# Substitutions in a nanobody designed against a Clostridium carbonic anhydrase

The nanobody covered a surface of Clostridium carbonic anhydrase made largely of loops, with contributions from helices and strands, where aromatic and aliphatic side chains lay among polar and charged ones. All structures and binding changes described here came from computation, not from laboratory measurement.

Target sequence: MTNVEGWEIRFSSDTSILRNISSERRNELKDGQNPYAVIVSCSDSRVTPTTIFNAGLGEIFDVRLAGNVVDDEALGSIEYAVEHLNTPLVVVMGHESCGAVTATYNEVIKGEKVTGNMESFVEKITPSINKEGTVDDAIHTNIDRVVQEISEDEAIKTLIQQGKIKVVGAYYNLDGVVNFNE

Starting nanobody (VHH) sequence: QVQLQESGGGLVQAGGSLRLSCAASGRTSSTLFYGWFRQAPGKEREFVAAVLVIVNKPYYADSVKGRFTISRDNAKNTVFLQMNSLKPEDTAVYYCAGADPLGGPFRAANYDYWGKGTQVTVSS

The two are predicted to dock like this:
Amino acid sequence: MTNVEGWEIRFSSDTSILRNISSERRNELKDGQNPYAVIVSCSDSRVTPTTIFNAGLGEIFDVRLAGNVVDDEALGSIEYAVEHLNTPLVVVMGHESCGAVTATYNEVIKGEKVTGNMESFVEKITPSINKEGTVDDAIHTNIDRVVQEISEDEAIKTLIQQGKIKVVGAYYNLDGVVNFNE
Amino acid sequence: QVQLQESGGGLVQAGGSLRLSCAASGRTSSTLFYGWFRQAPGKEREFVAAVLVIVNKPYYADSVKGRFTISRDNAKNTVFLQMNSLKPEDTAVYYCAGADPLGGPFRAANYDYWGKGTQVTVSS
Repeated sequence: MTNVEGWEIRFSSDTSILRNISSERRNELKDGQNPYAVIVSCSDSRVTPTTIFNAGLGEIFDVRLAGNVVDDEALGSIEYAVEHLNTPLVVVMGHESCGAVTATYNEVIKGEKVTGNMESFVEKITPSINKEGTVDDAIHTNIDRVVQEISEDEAIKTLIQQGKIKVVGAYYNLDGVVNFNE
Repeated sequence: QVQLQESGGGLVQAGGSLRLSCAASGRTSSTLFYGWFRQAPGKEREFVAAVLVIVNKPYYADSVKGRFTISRDNAKNTVFLQMNSLKPEDTAVYYCAGADPLGGPFRAANYDYWGKGTQVTVSS
């Protein structure tokens, strides 16, 4: 029980099973929620923050869009959590082999244009594409740019300056490993 | 790795106070939570208190709110648990723990590093 000598990420070692999701927990939450973090992540079906972080009900506040970008509604959701719920941590989590970043890379580098409303996330990700870089380079740059965008929101910026919240980046490797950019 | 060493346990009368310390050493820069858990004989290890390091936000079990205070000395990399108004039911081995991932502060399974524990005995 006291053996904690290794770097083991609980999800990657298949030990992340017991989440607080019981009917008792659901009753506790009827009067409100108090999540310790907002997770801004991709909608990719392989990337589910509650599973990856072994989080029970009420513990994290999810904001998920393809490519872990933020629109007005995503920013409003983050503002709600940090201002109304007093959530102290915002994590922007990009991931290995992100389809939205790949599609954007292919448009910018290969001319393979997307259509319809996918243009909205392509437009947001395009500044992260480096002609001399890889898709993975773009994934990392996109995380940093989204962290910056959230941090520059006036309400969020004020809370950061007051030391009440922090916005950080993270990269999920699909094998279960999460690396924080701090 | 992160190594944790608790101190400050002992025998105290009901109504009394103790202050537990947890010295953290090693690669502590990635640690997101430090927590205190306790285990009474024949019972499961239970959450007592935790602090989210990056913003110094404390969390407490309902059974200890108002009586226990978690704090941190960043310069010495030490976490404290000030325990006031102690009751016999607070008798347990108290463990310091640290977590890198974001599984939350409340469940022992989400903590990656553990101390060896320190005994607290509250006499009636």

Residues were numbered sequentially along each chain, without an antibody numbering scheme. At the outset, the binder's CDR2 lay against target P88, L89, I165 and K166, while CDR3 engaged target Y36, F53, N54 and E59. Each step introduced substitutions into the working design, the best binder up to that point, and was compared with it.

## 1. F33→I

The interaction made by the F33→I variant was predicted to be weaker than that of the starting design. In CDR1, F33 had rested against target Y36, whereas isoleucine found no lasting partner. New contacts with target F180 and K166 elsewhere apparently did not make up for the lost aromatic pairing, and F33 was retained.

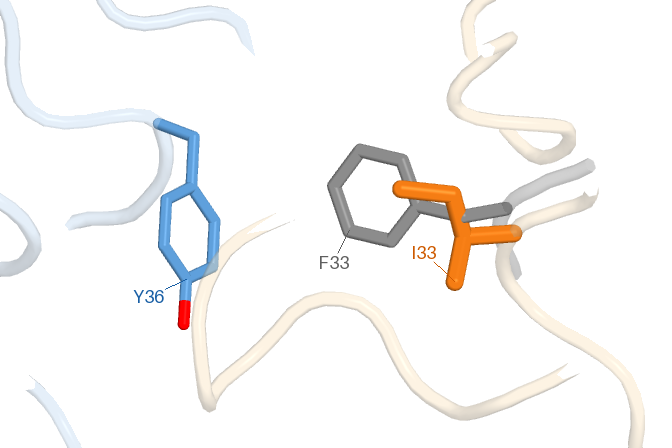
F33→I beside target Y36, with the old side chain in gray, the new one in orange and target residues in blue. In every panel, a dashed line is a polar contact in that particular model; the discussion ignores those that don't recur across predictions.

## 2. L32→K + L102→N

Introduced into the working design, L32→K + L102→N produced a large loss in predicted binding, and the complex could not be modelled reliably. CDR1 residue L32 had only grazed target L89, but CDR3 residue L102 had lain against target Y36 and F53, its backbone hydrogen-bonded to Y36. A polar amide may suit that aromatic patch poorly, although the lysine could also have contributed. Both leucines stayed.

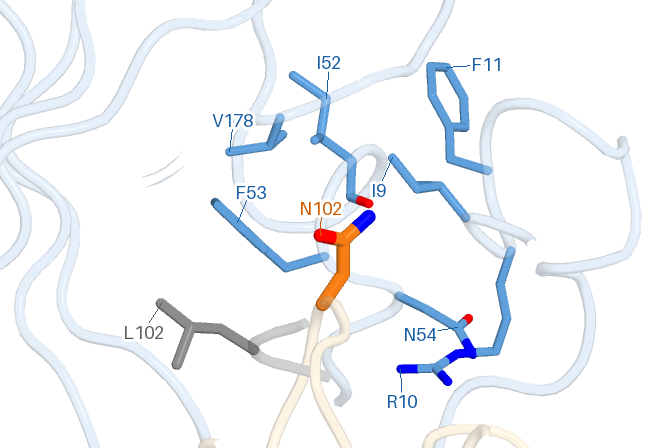
L102→N near target I52, F53 and V178, with the variant superimposed on the earlier pose.

## 3. V55→W

Introducing V55→W sharply decreased the binder's predicted affinity. V55 in CDR2 had fitted against target P88, I165 and K166, and with tryptophan no dependable binding mode emerged. The indole was probably too bulky for this site, and valine was kept.

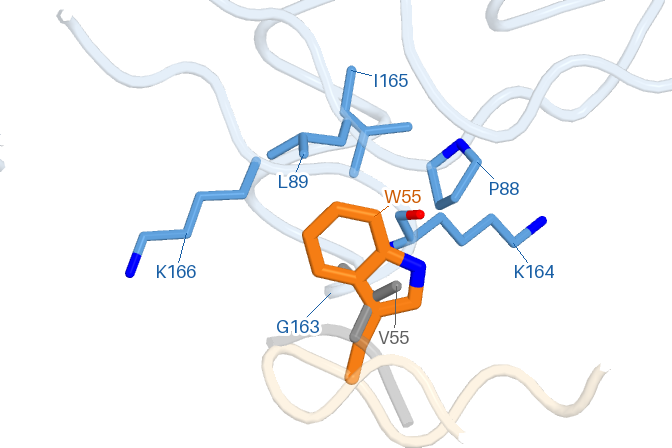
V55→W among target P88, I165 and K166.

## 4. P101→N

P101→N improved predicted binding. The CDR3 proline had made no consistent contact, while asparagine brushed target I9 and F53, and binder L32 settled against target F180. These modest additions explained the gain only in part; removing proline's backbone constraint may also have helped the loop. The variant became the working design.

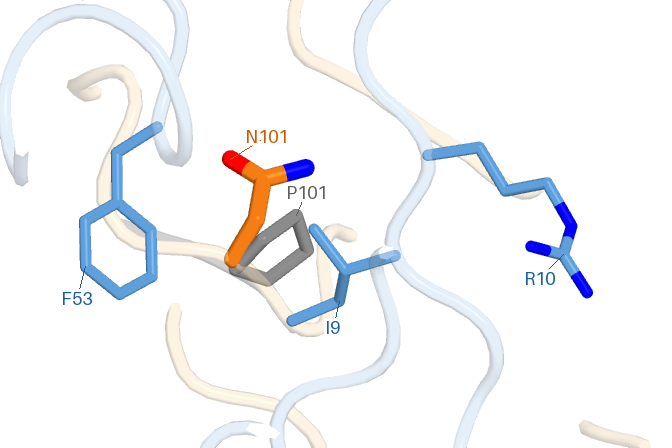
P101→N near target I9, R10 and F53.

## 5. N101→P + R107→S

For the binder carrying N101→P + R107→S, the modelled association was disfavored relative to the working design. CDR3 residue R107 had formed a salt bridge with target E59 and hydrogen bonds to the backbone of target L18 and N54; the short, neutral serine merely skimmed N54. The restored proline gave up the light contacts of N101, and the binder shifted. Because the pair also undid the preceding gain, the loss could not be assigned to serine alone. Neither substitution was kept.

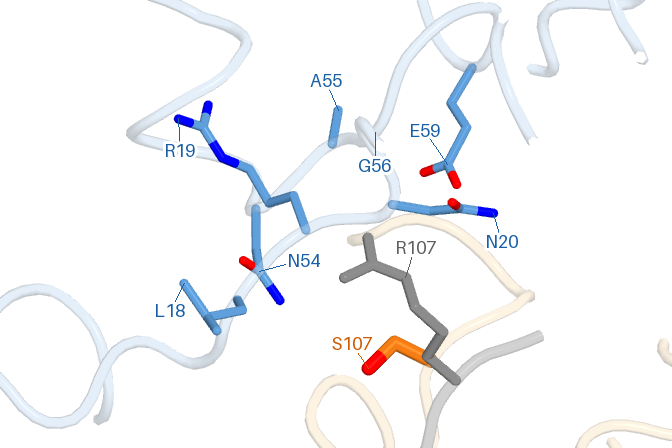
R107→S near target L18, N54 and E59.

## 6. S29→R + D100→V

The S29→R + D100→V variant was predicted to bind about as strongly as the working design. In CDR1, arginine just reached target F180, where serine had had no regular partner; in CDR3, valine traded the aspartate's faint contact with target I9 for one with R10. Both positions seemed peripheral, although binder residues 102 and 104 lost their backbone hydrogen bonds to target Y36. The pair was not adopted.

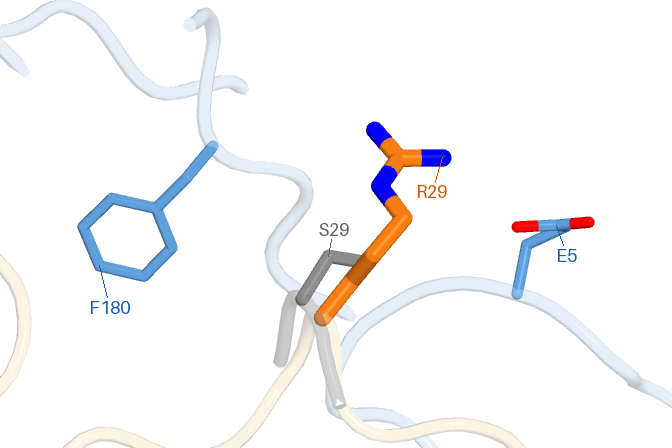
S29→R with target E5 and F180, the old binder superimposed on the new pose.

## 7. G103→L + G104→S

Introduced together, G103→L + G104→S produced a gain in predicted binding. The CDR3 glycines had offered only backbone hydrogen bonds, both to target Y36 and, from G103, to the backbone of target F53. In a shifted pose, the Y36 bonds persisted and the F53 bond passed to S104. L103 added nonpolar contact with target F53 and F180, while S104 lay against target A55 and hydrogen-bonded to E59.

Either side chain could have supplied the gain. It came despite some lost CDR1 and CDR2 contacts and the approach of binder D62 to the like-charged target E28. Both substitutions were carried forward.

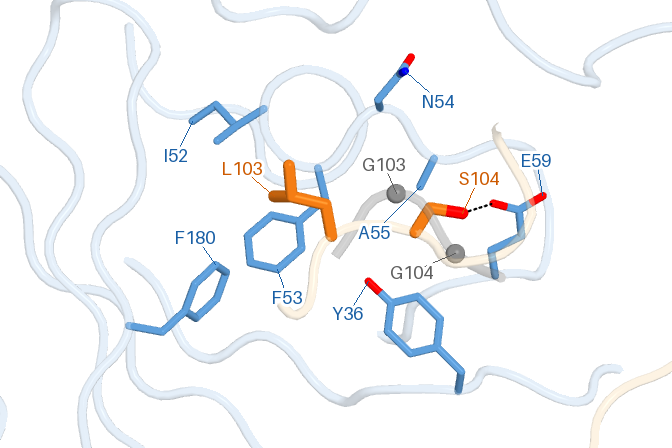
G103→L + G104→S among target Y36, F53, A55, E59 and F180.

## 8. K57→F

Introducing K57→F left the predicted affinity essentially unchanged. The CDR2 lysine had contacted target P88 and hydrogen-bonded to the backbone of target N86. Phenylalanine, which cannot donate that side-chain bond, lay against target P88, L89 and K166 in a different pose. Added nonpolar contact may have offset the lost bond, and K57 remained.

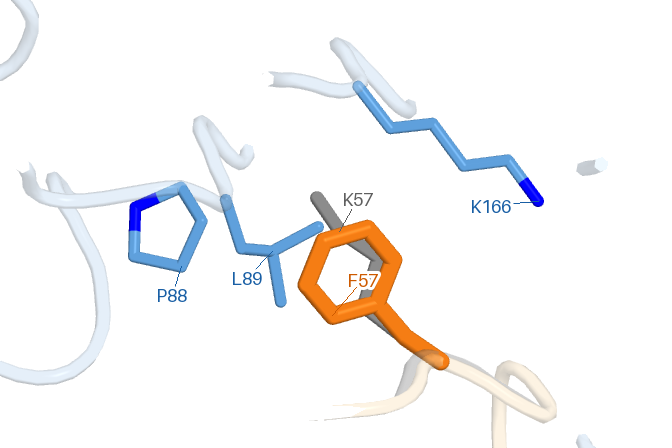
K57→F beside target P88, L89 and K166, the old binder superimposed on the new pose.

## 9. S104→I

S104→I greatly weakened predicted binding, leaving the binder's placement uncertain. Serine had sat against target A55, bonding to target E59 through its hydroxyl and to Y36 and F53 through its backbone. Isoleucine lacks the hydroxyl, but so had the earlier glycine, so crowding by the branched side chain was the likelier cause. Serine was retained.

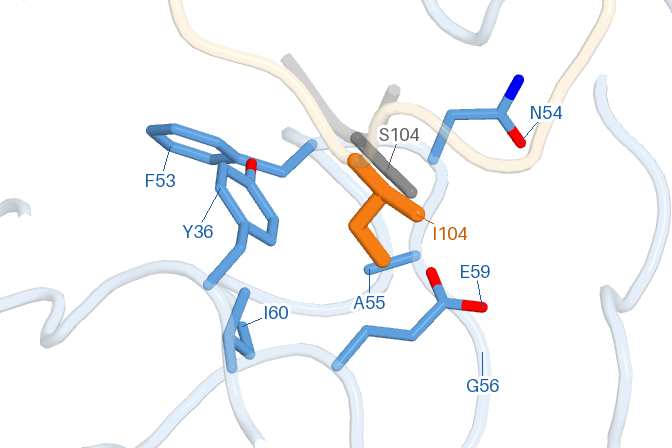
S104→I near target Y36, F53, A55 and E59, with the variant superimposed on the earlier pose.

## 10. L102→I

With L102→I, the computed association was less favorable than for the working design. Isoleucine kept leucine's backbone bond to target Y36 and its contacts with L89 and F180, and added target F53 and V91. However, the pose moved: binder N101 and L103 both left target F180, and L103 lost its bond to Y36. Branching next to the backbone may have displaced these neighbors, and leucine stayed.

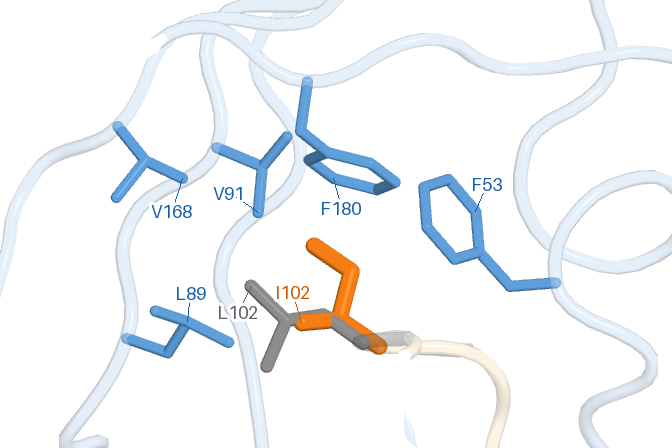
L102→I among target F53, L89, V91 and F180.

## 11. I54→L

The interaction made by the I54→L variant gained predicted strength over the working design. Both isomers lay against target K166 from CDR2, so the contacts did not explain the improvement. Leucine may simply have fitted better along the lysine's aliphatic stem. This variant became the working design.

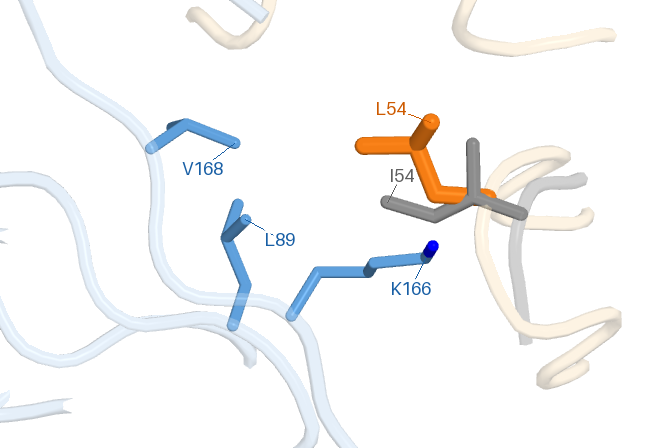
I54→L near target L89, K166 and V168.

## 12. K57→F

Introduced into the new working design, K57→F produced a loss in predicted binding. Phenylalanine again exchanged the bond to target N86 for contacts with L89 and K166, while remaining on P88. As the binder shifted, its Y59 gained a bond to the backbone of target Y36, but its R45, L52 and L54 parted from target W7, P88 and K166, respectively. The contrast with step 8 suggested that the ring was less compatible with L54 than with I54. Lysine was kept.

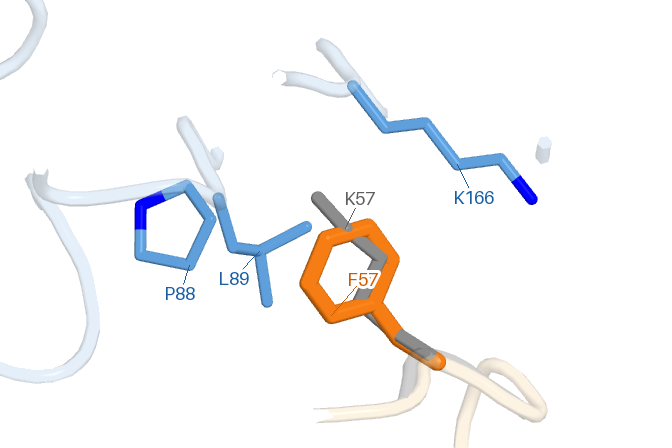
K57→F with target P88, L89 and K166, the old binder overlaid on the new pose.

## 13. P105→L + R107→K

Introducing P105→L + R107→K into CDR3 greatly decreased the predicted affinity. Leucine still met target Y36, as proline had. Lysine kept the arginine's contact with target R19 but, despite the same charge, lost target N54 and the salt bridge to E59. The pose shifted and several other contacts lapsed. The loss of proline's rigidity, of arginine's reach, or of both could have been responsible, and the pair was discarded.

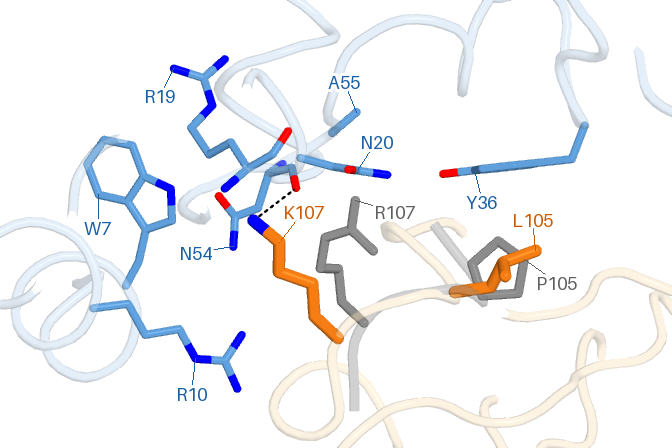
P105→L + R107→K near target R19, Y36 and N54.

## 14. R107→Y

R107→Y had little effect on predicted binding. Tyrosine replaced the salt bridge to target E59 with a hydrogen bond, lay against target R19, N20, A55 and E59, and bonded to the backbone of N20 and G56. Positive charge therefore appeared dispensable when a large polar side chain still engaged E59, which neither serine nor lysine had done. With no gain, arginine remained.

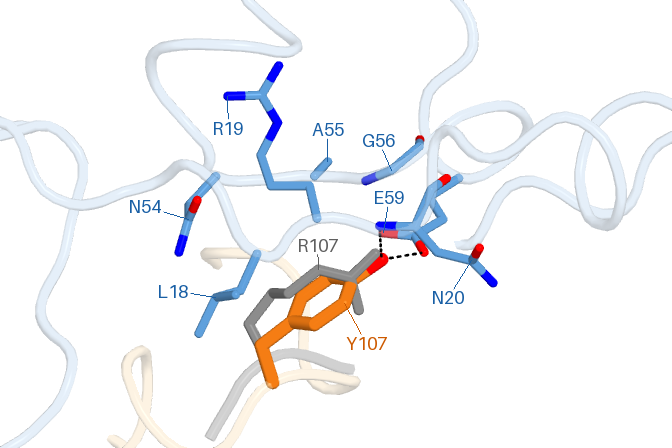
R107→Y among target R19, N20, A55, G56 and E59.

## 15. L52→Y + L103→D

For the binder carrying L52→Y + L103→D, the predicted association was strongly disfavored, and no credible complex was obtained. L52 in CDR2 had rested on target P88, and L103 against target R10, F53 and F180. Aspartate would put a charge beside aromatic rings, while tyrosine might crowd P88; their effects could not be separated. Both leucines were retained.

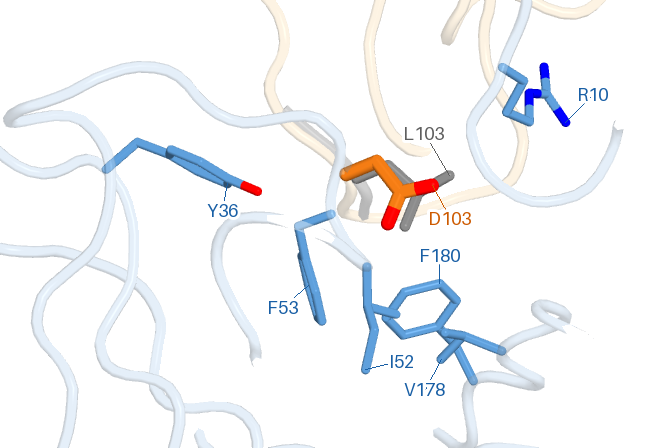
L103→D near target R10, F53 and F180, with the variant superimposed on the earlier pose.

## 16. N101→T

The N101→T variant was predicted to interact far more weakly than the working design. Asparagine had lain against target F180, whereas threonine only grazed target R10. Despite some new contacts elsewhere, binder L103 lost its backbone bond to target Y36, and binder R45 and L54 left target W7 and K166. Threonine, like proline, restricts the backbone more than asparagine does and may have altered the loop's shape. N101 stayed.

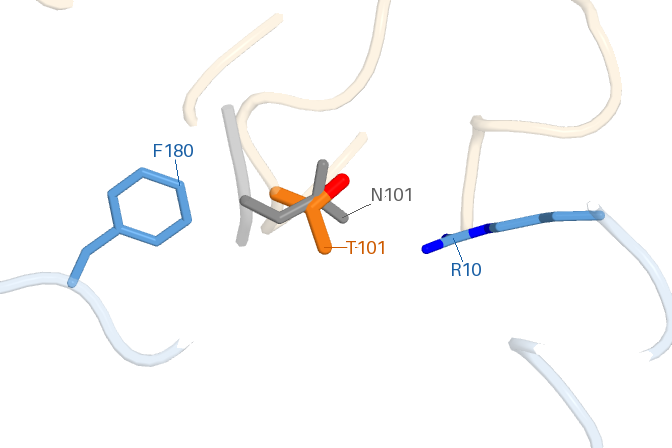
N101→T near target R10 and F180.

## 17. L32→F + S104→K

Introduced into the working design, L32→F + S104→K caused a large drop in predicted binding, with no trustworthy arrangement of the two chains. L32 had been only marginally in contact with target E182, whereas S104 was closely engaged with target Y36, F53, A55 and E59. Lysine might have complemented E59 in charge but was probably too long, though an effect of phenylalanine could not be excluded. Neither was adopted.

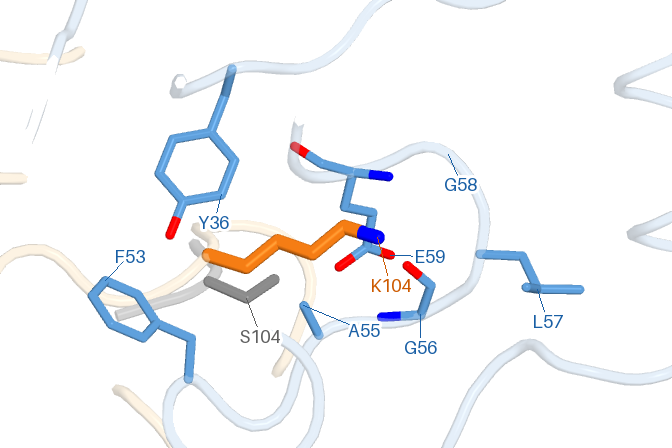
S104→K near target Y36, A55 and E59, with the variant superimposed on the earlier pose.

## 18. S104→N

Introducing S104→N steeply decreased the predicted affinity, and the binder could not be placed with confidence. Asparagine can form hydrogen bonds, as serine had with target E59, so polarity alone seemed insufficient. Together with the isoleucine result, this pointed to a tight size limit beside target A55. Serine was kept.

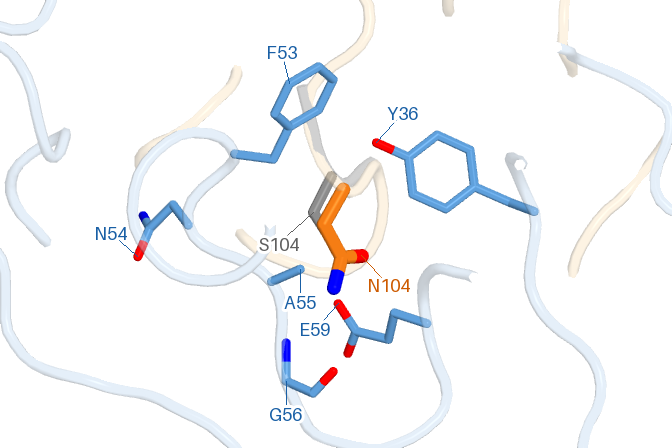
S104→N near target F53, A55 and E59, with the variant superimposed on the earlier pose.

## The final design and the target's preferences

The best design overall was that of step 11, carrying I54→L + P101→N + G103→L + G104→S. It was predicted to bind far better than the starting nanobody, through a confidently modelled interface.

Final sequence: QVQLQESGGGLVQAGGSLRLSCAASGRTSSTLFYGWFRQAPGKEREFVAAVLVLVNKPYYADSVKGRFTISRDNAKNTVFLQMNSLKPEDTAVYYCAGADNLLSPFRAANYDYWGKGTQVTVSS

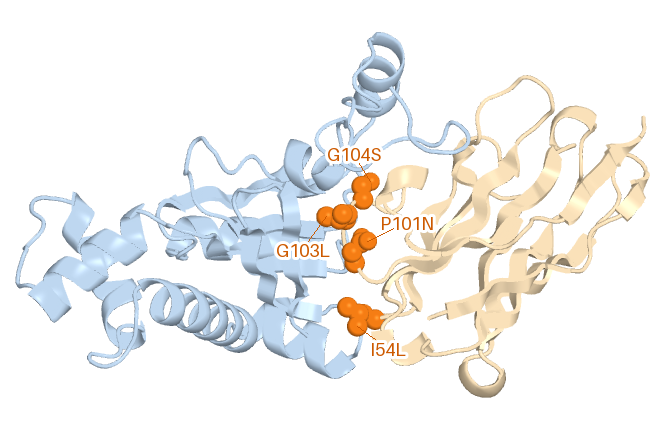
The whole final complex, with the target in pale blue, the binder in pale orange and the side chains that differ from the start as orange spheres.

The predictions favored a CDR3 whose backbone at positions 102 to 104 hydrogen-bonded to target Y36, with leucines at 102 and 103 covering target L89, F53 and F180. They favored asparagine at 101, a small serine at 104 between target A55 and E59, and a large side chain at 107 that reached E59, either arginine or tyrosine. In the final model, binder A109, N110 and D112 also engaged target R10, and framework residues R45 and W114 met target W7, though these positions were never varied.

Outside CDR3, the predictions favored aromatic F33 against target Y36, moderately sized aliphatic residues at 54 and 55 along target K164 to K166, and K57 bonded to the backbone of target N86. They argued against side chains larger than serine at 104, tryptophan at 55, isoleucine at 33 or 102, and threonine or proline at 101. Polar or charged replacements for the CDR3 leucines also looked unfavorable, although these were tested only in combination with other substitutions.